The target is a histidine-containing phosphotransfer protein from vascular plants: MAAAPLEQKYVELTEDMFKEGFLDDQFVQLQQLQDPSNPGFVAEVVTLFFEDSEKIIDSITETLETDPLDFKVLDAHVHQFKGSSSSIGAQRVKNVCISFRQCCDASNKEGCVNCLQQVKREYQLVKARLETLLQLEEQIVAAGGIVPQFE

The starting design is a 77-residue minibinder: SSPRGRRRRRRRRLIRQLLAFAIAYLQSYIDAYAILSADDDDGDDNPVIVAIKEQLVRSSPKLTRIIGRQVRAIRSQ

Predicted complex (target, then binder):
């Protein structure tokens, strides 16, 4: 497939993700750090984020199943997830983490269980979209194109 | 300023921004570890603290390699 249609799809998907709040300006800053001589930089960072996120979600889930529930441990894991999400610009995941930490601070187990379900959902939504974006990135490079960068 | 000087300043700025990103990403793990270990005299025996430390130890080298490759790419341009 020629690069131009793929580049157009990449721009459209990215614009939709910003419009829907899946990504914020931190993702633009990350893209601006990528160089054409290493077009895999964003993909590598996002892949590390996926690996880390899934381990963090497992840790949160395990912590919520412990009796008694240690809200300090839970808060530490949620803080970690908030930080990594913020760093790559996963805005909706970060926002659920903010609410989740408020539940931890209030020792509100029901709220924490609810926030875990929300953060899993938001993570899977942004993951699916980022996976499509990374696949487009690979296809653009294979077609001899340049991965689009935003201001 | 000269074209060569502007390129050198641009490269230094990008490298600093890359390092700032890496520090921010890793800071989330460091903060989590610090939160838990502050109250525990025997933190190395606590399995939760050990697990967070293991996540940091696993993720730090991967991120360092990613950043290093990108620094080399910037310098070669």
């Amino acid at each position: 497939m020629a690069a131009a249609p793929l580049e157009q799809k990449y721009v459209e998907l990215t614009e939709d993700m910003f419009k829907e709040g899946f990504l914020d300006d931190q993702f633009v800053q990350l893209q601006q750090l990528q160089d054409p001589s290493n077009p895999g930089f964003v993909a590598e960072v996002v892949t590390l984020f996926f690996e880390d996120s899934e381990k963090i979600i497992d840790s949160i889930t395990e912590t919520l199943e412990t009796d008694p529930l240690d809200f300090k441990v839970l808060d530490a894991h949620v803080h970690q997830f908030k930080g990594s999400s913020s760093s790559i610009g996963a805005q909706r995941v970060k926002n659920v983490c903010i609410s989740f930490r408020q539940c931890c601070d209030a020792s509100n187990k029901e709220g924490c269980v609810n926030c875990l379900q929300q953060v899993k959902r938001e993570y899977q939504l942004v993951k699916a979209r980022l996976e499509t974006l990374l696949q487009l990135e690979e296809q653009i490079v294979a077609a001899g194109g340049i991965v689009p960068q935003f201001e | 300023s000269s074209p060569r000087g502007r390129r050198r300043r641009r490269r230094r700025r990008l490298i600093r921004q890359l390092l700032a990103f890496a520090i921010a990403y890793l800071q989330s793990y460091i903060d989590a570890y610090a939160i838990l270990s502050a109250d525990d005299d025997d933190g190395d025996d606590n399995p939760v603290i050990v697990a967070i430390k293991e996540q940091l130890v696993r993720s730090s080298p991967k991120l360092t390699r990613i950043i290093g490759r990108q620094v080399r790419a910037i310098r070669s341009q």

The site is mostly helical. It includes a hydrophobic patch (the target's Leu30, Leu33, Phe41, Val45, Leu48 and Ile88), a charged stretch (Glu44, Glu51, Asp52 and Lys55), a surface running from Lys72 to Ser87, and a loop carrying Asp35 and Asn38. The binder lays two helices across it. Every structure here, and every gain, loss or lack of change, is computed rather than measured.

Round 1: what does Ala24Asp/Gln55Met/Ser59Gln do to the starting design?

Result: Predicted affinity is higher, and all three edits carry forward. In the binder's first helix, Asp24 hydrogen-bonds to the target's Ser87, which alanine only grazed. In the second, Met55 trades a hydrogen bond to the target's Gln80 for contact with its Asp52, Lys55 and Ile56. The binder's Gln59 keeps serine's bond to the target's Asp52 and adds one to Lys55. Longer reach may help, though no edit is tested alone.

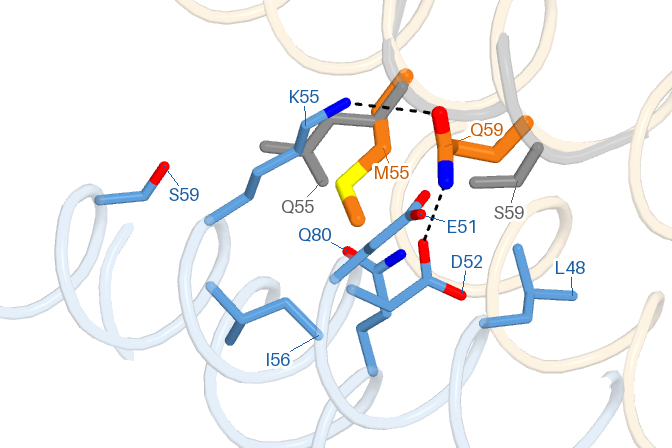
Gln55Met and Ser59Gln near the target's Asp52, Lys55 and Ile56, with old side chains gray, new ones orange and target residues blue. Dashes in these pictures mark polar contacts in a single prediction; only those that persist from model to model count as bonds in the text.

Round 2: how does Ser28Lys/Leu63Ala/Gln77Asp compare with the best design so far?

Result: The set is predicted to be strongly deleterious, and no reliable binding geometry emerges. The binder's Ser28 sat against the target's Gln80, Gly83 and Ser84, where lysine may not fit. Alanine would shorten the binder's reach to the target's Leu48, and Asp77 would put a negative charge beside the target's Asp35.

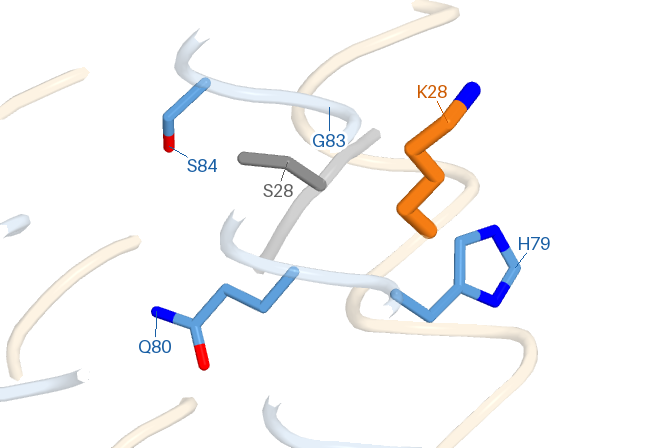
Ser28Lys beside the target's Gln80, Gly83 and Ser84.

Round 3: what happens with Ile35Phe/Leu63Lys/Ala73Leu?

Result: Predicted affinity is much lower, and the binder's placement is uncertain. Lysine brings a charge to where the binder's Leu63 met the target's nonpolar Leu48. The other edits add bulk, at position 35 against the target's Ala76 and His79, and at position 73 near its Asp35 loop. Any of them could be responsible.

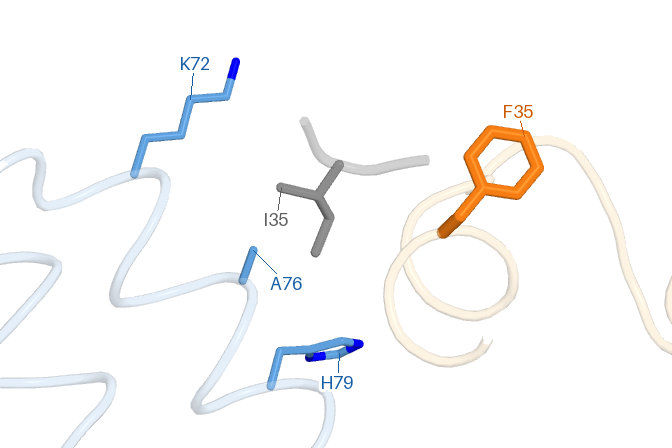
Ile35Phe, laid onto the earlier pose, with the target's Lys72, Ala76 and His79.

Round 4: how does Ile35Val/Asp39Tyr/Gln59Asp fare?

Result: Predicted affinity falls sharply. The binder's Val35 keeps the target's Ala76 but loses His79. Tyr39, in the binder's loop, gives up a salt bridge to the target's Lys72 and hydrogen-bonds to its Asp70 instead. The binder's Asp59 pairs with the target's Lys55 but sits close to the like-charged Asp52. A neutral amide, able to bond to both, probably suits this spot better.

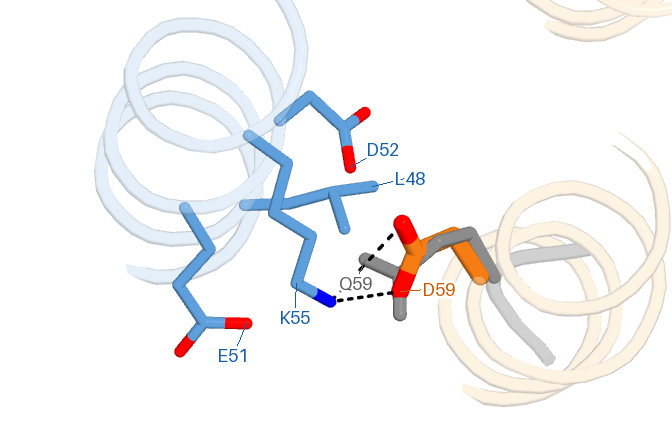
Gln59Asp among the target's Leu48, Glu51, Asp52 and Lys55.

Round 5: what is the effect of Leu18Asp/Asp24Tyr/Ser28Asp?

Result: These first-helix edits are predicted to be highly deleterious, leaving no dependable model of the complex. The binder's Leu18 rested on the target's Leu33 and Phe41, an oily surface where a carboxylate would be costly to bury. Tyr24 replaces the partner of the target's Ser87, and Asp28 puts a charge against its Gly83.

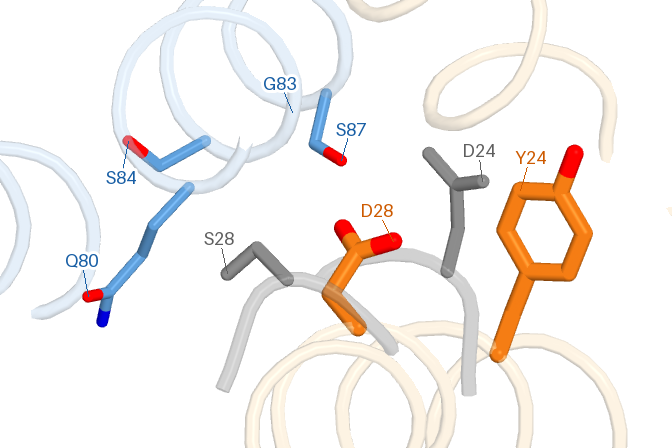
Ser28Asp and Asp24Tyr, laid onto the earlier pose, with the target's Gly83, Ser84 and Ser87.

Round 6: what follows from Asp31Tyr/Gln59Met/Leu63Arg?

Result: Predicted affinity is far lower, with no trustworthy bound arrangement. The binder's Asp31 hydrogen-bonded to the target's His79, and its Gln59 to the target's Asp52 and Lys55, bonds that methionine cannot reproduce. Alanine, lysine and arginine at binder position 63 have all accompanied large losses, suggesting that the target's Leu48 needs a sizeable nonpolar partner.

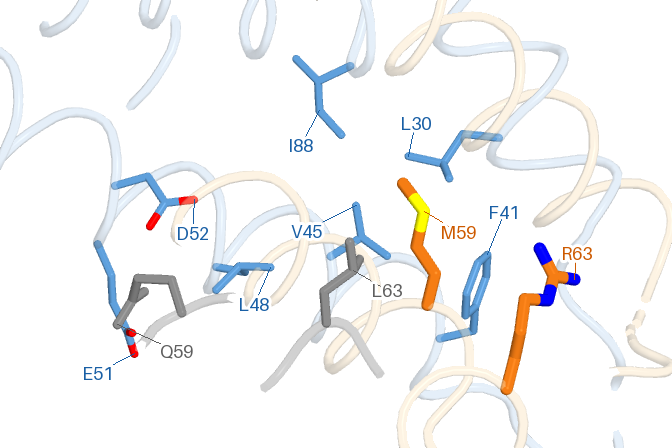
Leu63Arg and Gln59Met, laid onto the earlier pose, with the target's Val45, Leu48 and Asp52.

Round 7: what does Ser28Thr/Gln70Glu/Arg75Leu bring?

Result: The combination is predicted to be beneficial and becomes the best design so far. The binder's Thr28 stays against the target's Gly83 and Ser84, though it leaves Gln80. Like glutamine, the binder's Glu70 touches the target's Phe41 and hydrogen-bonds to Asn38. Its backbone bond, however, shifts from the target's Leu33 to Asp35, and it gains contact with Gln34. A carboxylate is a good acceptor for backbone NH groups, which may suit this loop. Binder position 75 makes no lasting contact before or after, and the gain comes despite Asp24 losing its bond to the target's Ser87.

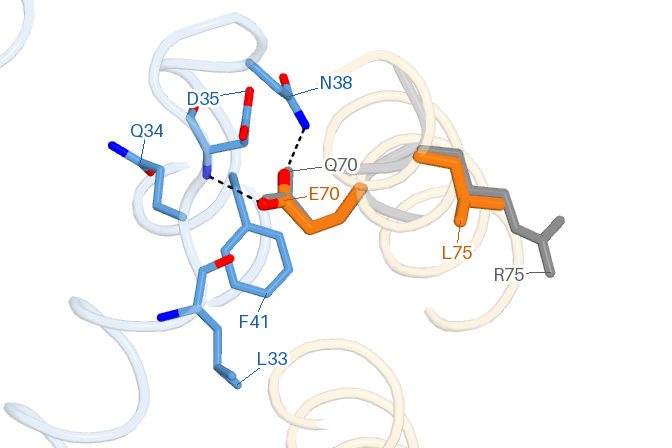
Gln70Glu and Arg75Leu, with the target's Gln34, Asp35, Asn38 and Phe41.

Round 8: where does Ala32Arg/Ile35Arg/Val50Ala lead?

Result: Predicted affinity drops steeply, and the complex cannot be modelled with confidence. The binder's small Ala32 lay against the target's Gln80, and its Ile35 against Lys72, Ala76 and His79. Arginines could crowd this surface and repel its positive charges. The binder's Val50 had no persistent contact to lose.

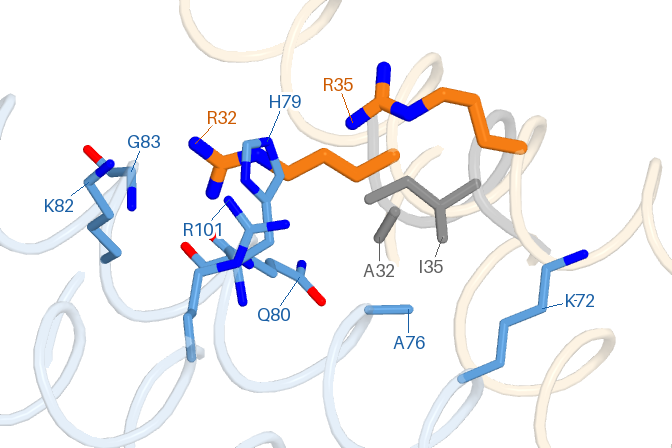
Ala32Arg and Ile35Arg, laid onto the earlier pose, with the target's Lys72, Ala76, His79 and Gln80.

Round 9: how does Ile35Arg/Val57Gly/Glu70Gln turn out?

Result: The edits are predicted to be strongly deleterious. The binder's Arg35 keeps the target's His79, loses Lys72 and Ala76, and approaches the like-charged Arg101. Its neighbor Asp31 lets go of the target's His79, and Gln70 returns to bonding with the target's Leu33 backbone. Binder position 57 stays clear of the target, but glycine could weaken the helix.

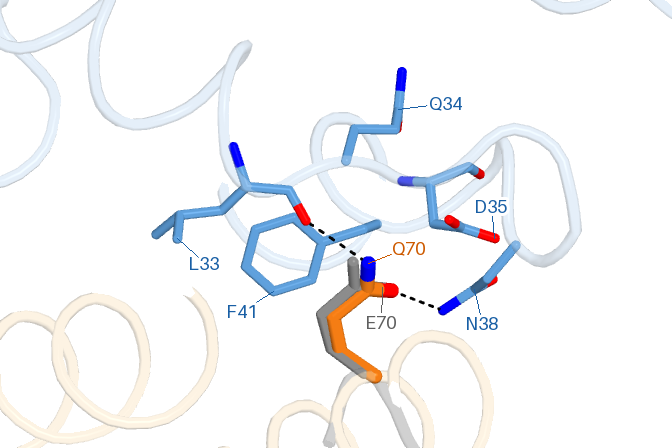
Glu70Gln with the target's Leu33, Asp35, Asn38 and Phe41.

Round 10: what comes of Leu18Thr/Ala32Leu/Lys62Tyr?

Result: Predicted affinity is much lower, and no convincing docked structure appears. Threonine offers the target's Leu33 and Phe41 less nonpolar surface than the binder's Leu18 did, while leucine may be too large beside the target's Gln80. Tyrosine cannot keep the salt bridge from the binder's Lys62 to the target's Glu51.

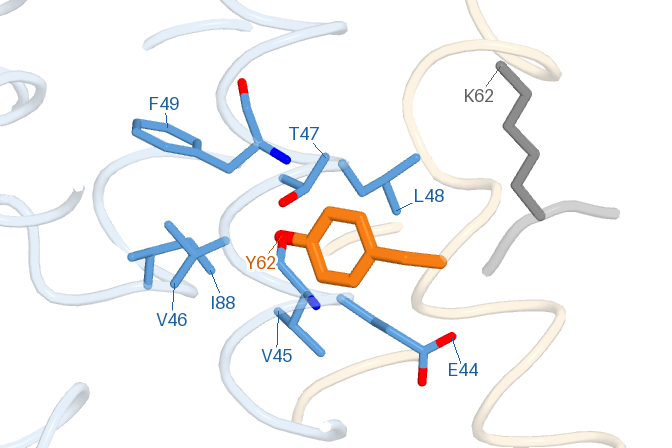
Lys62Tyr, laid onto the earlier pose, with the target's Glu44, Thr47 and Leu48.

Round 11: what does Gln59Ser/Glu70Gln/Val71Ala do?

Result: A large fall in affinity is predicted. The binder's Gln59 had been hydrogen-bonding to the target's Glu51, Asp52 and Lys55, and the shorter serine holds none of them here. The binder's Gln70 again bonds to the backbone of the target's Leu33 rather than Asp35, while position 71 stays out of contact. Undoing earlier edits at 59 and 70 plausibly costs affinity, but their shares cannot be separated.

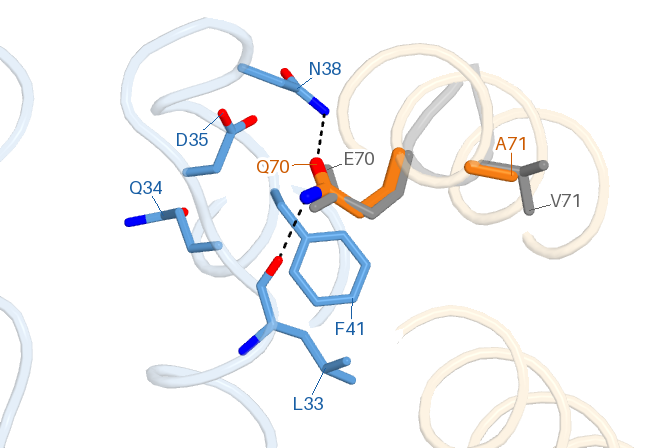
Glu70Gln and Val71Ala, with the target's Leu33, Asp35 and Asn38.

Round 12: how does the design respond to Glu54Arg/Met55Glu/Glu70Ala?

Result: This set is predicted to be very deleterious. The binder's Glu55 forms a salt bridge with the target's Lys55 but gives up methionine's contacts with Asp52, Ile56 and Gln80. The binder's Ala70 still touches the target's Phe41 but cannot hydrogen-bond to the loop, and position 54 remains unengaged. The new ion pair apparently does not cover these losses.

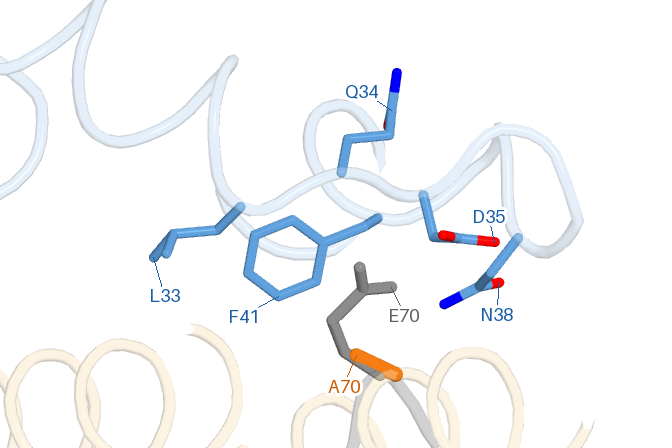
Glu70Ala with the target's Asp35, Asn38 and Phe41.

Round 13: what happens with Asp24Ala/Met55Asp/Gln59Ser?

Result: Predicted affinity is lower. The binder's Asp55 only brushes the target's Lys55, and its Ser59 bonds to the target's Asp52 alone. Binder position 24 just skims the target's Ser87 either way, so the shortened side chains at 55 and 59 are the likelier cause.

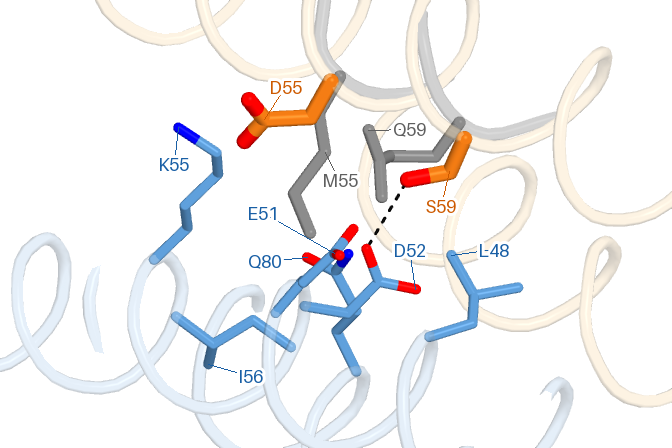
Gln59Ser and Met55Asp near the target's Asp52, Lys55 and Ile56.

Round 14: what is the outcome of Met55Ile/Ile66Phe/Arg69Thr?

Result: Predicted affinity is far lower, and the binding mode is unresolved. The binder's Ile66 nestled among the target's Phe41, Glu44 and Leu48, where a ring may not fit. Threonine removes the salt bridge from the binder's Arg69 to the target's Glu44, and branched Ile55 may lack methionine's reach.

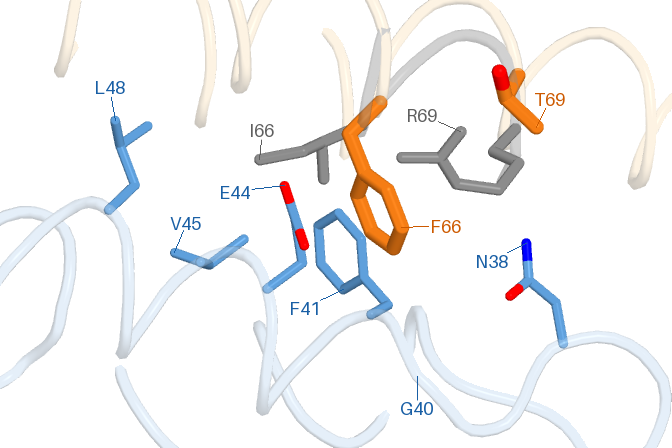
Ile66Phe and Arg69Thr, laid out with the target's Phe41, Glu44 and Leu48.

Round 15: how does Ala32Ser/Arg69Tyr/Ile74Asn perform?

Result: The trio is predicted to be severely deleterious, with no credible placement on the target. The binder again loses the charge that paired with the target's Glu44. Ser32 adds polarity beside the target's Gln80, and Asn74 replaces a residue at the fringe of its Leu33 and Asp35. Both also favor helices less than the residues they replace.

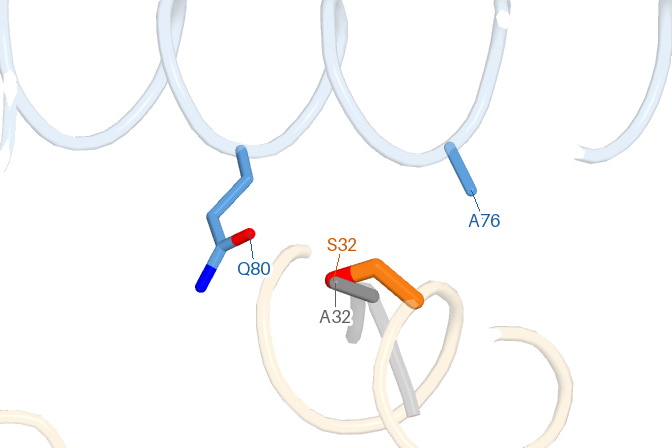
Ala32Ser beside the target's Ala76 and Gln80.

Round 16: what does Ile35Trp/Met55Asp/Ile74Trp change?

Result: Predicted affinity is sharply lower, despite new contacts. The binder's Trp35 hydrogen-bonds with the target's Lys72 and keeps Ala76 but loses His79, while its Trp74 settles against the target's Leu33 and Asp35. The binder's Asp55 holds none of methionine's contacts, and its Tyr25 slips off the target's Ile88. Added bulk at the edges does not seem to repay losses in the middle.

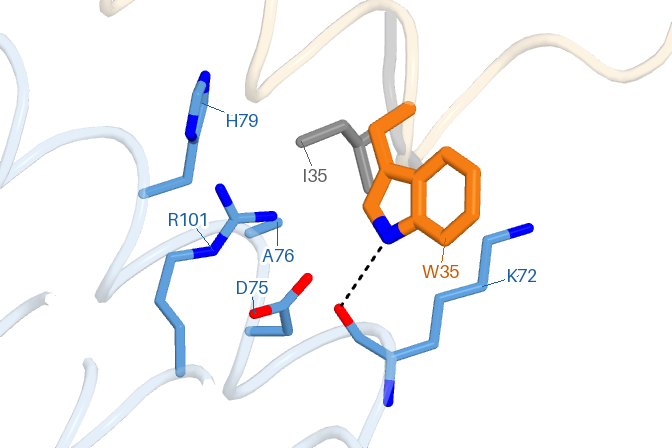
Ile35Trp with the target's Lys72, Ala76 and His79.

Round 17: what is the effect of Gln17Val/Met55Phe/Ile67Met?

Result: The edits are predicted to be neutral and are not kept. The binder's Phe55 preserves methionine's contacts with the target's Asp52, Lys55 and Gln80, though not Ile56. The binder's Val17 gains a firmer touch on the target's Leu33, Met67 loses a marginal one on Phe41, and Glu70 drops its bond to the target's Asp35 backbone. Small gains and losses may cancel.

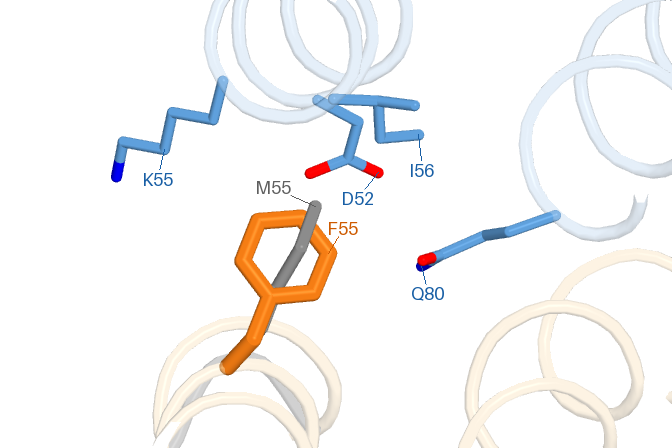
Met55Phe with the target's Asp52, Lys55, Ile56 and Gln80.

The best design overall comes from round 7 and carries Ala24Asp/Ser28Thr/Gln55Met/Ser59Gln/Gln70Glu/Arg75Leu. Its interface is modelled with confidence, and its predicted affinity is much higher than at the start.

Its sequence is: SSPRGRRRRRRRRLIRQLLAFAIDYLQTYIDAYAILSADDDDGDDNPVIVAIKEMLVRQSPKLTRIIGREVRAILSQ

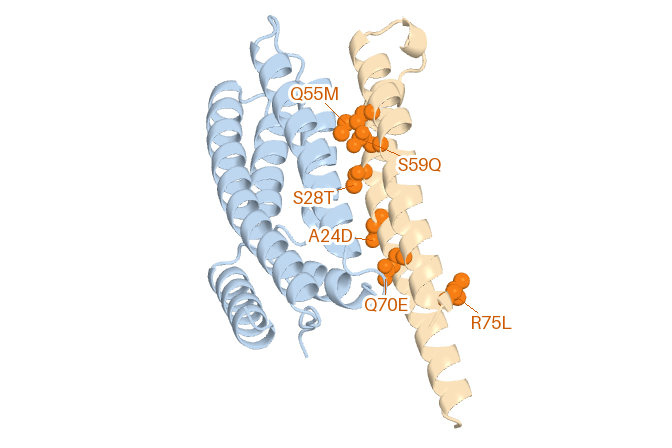
The final complex, with the target pale blue, the binder pale orange and side chains that differ from the start as orange spheres.

What does this target want from a binder?

Edits always came in groups, so each preference is an inference. The predictions favor covering the target's hydrophobic patch with the binder's Leu18, Phe21, Tyr25, Leu63 and Ile66, with Tyr25 and Tyr29 hydrogen-bonding to the target's Asp52. Along the target's Lys72 to Ser84 surface, they favor small residues at binder positions 28 (threonine or serine) and 32 (alanine), followed by Ile35 and Leu36.

Facing the target's Asp52 and Lys55, they favor methionine, or perhaps phenylalanine, at binder position 55 and glutamine at 59. Binder position 70 does best with glutamate against the target's loop. The binder's Asp31, Asp39, Lys62 and Arg69 appear worth keeping as partners for the target's His79, Lys72, Glu51 and Glu44, respectively.

The predictions disfavor charged or smaller side chains at binder positions 18 and 63, bulk or charge at 28 and 32, arginine or aromatic rings at 35, and acids at 55 and 59.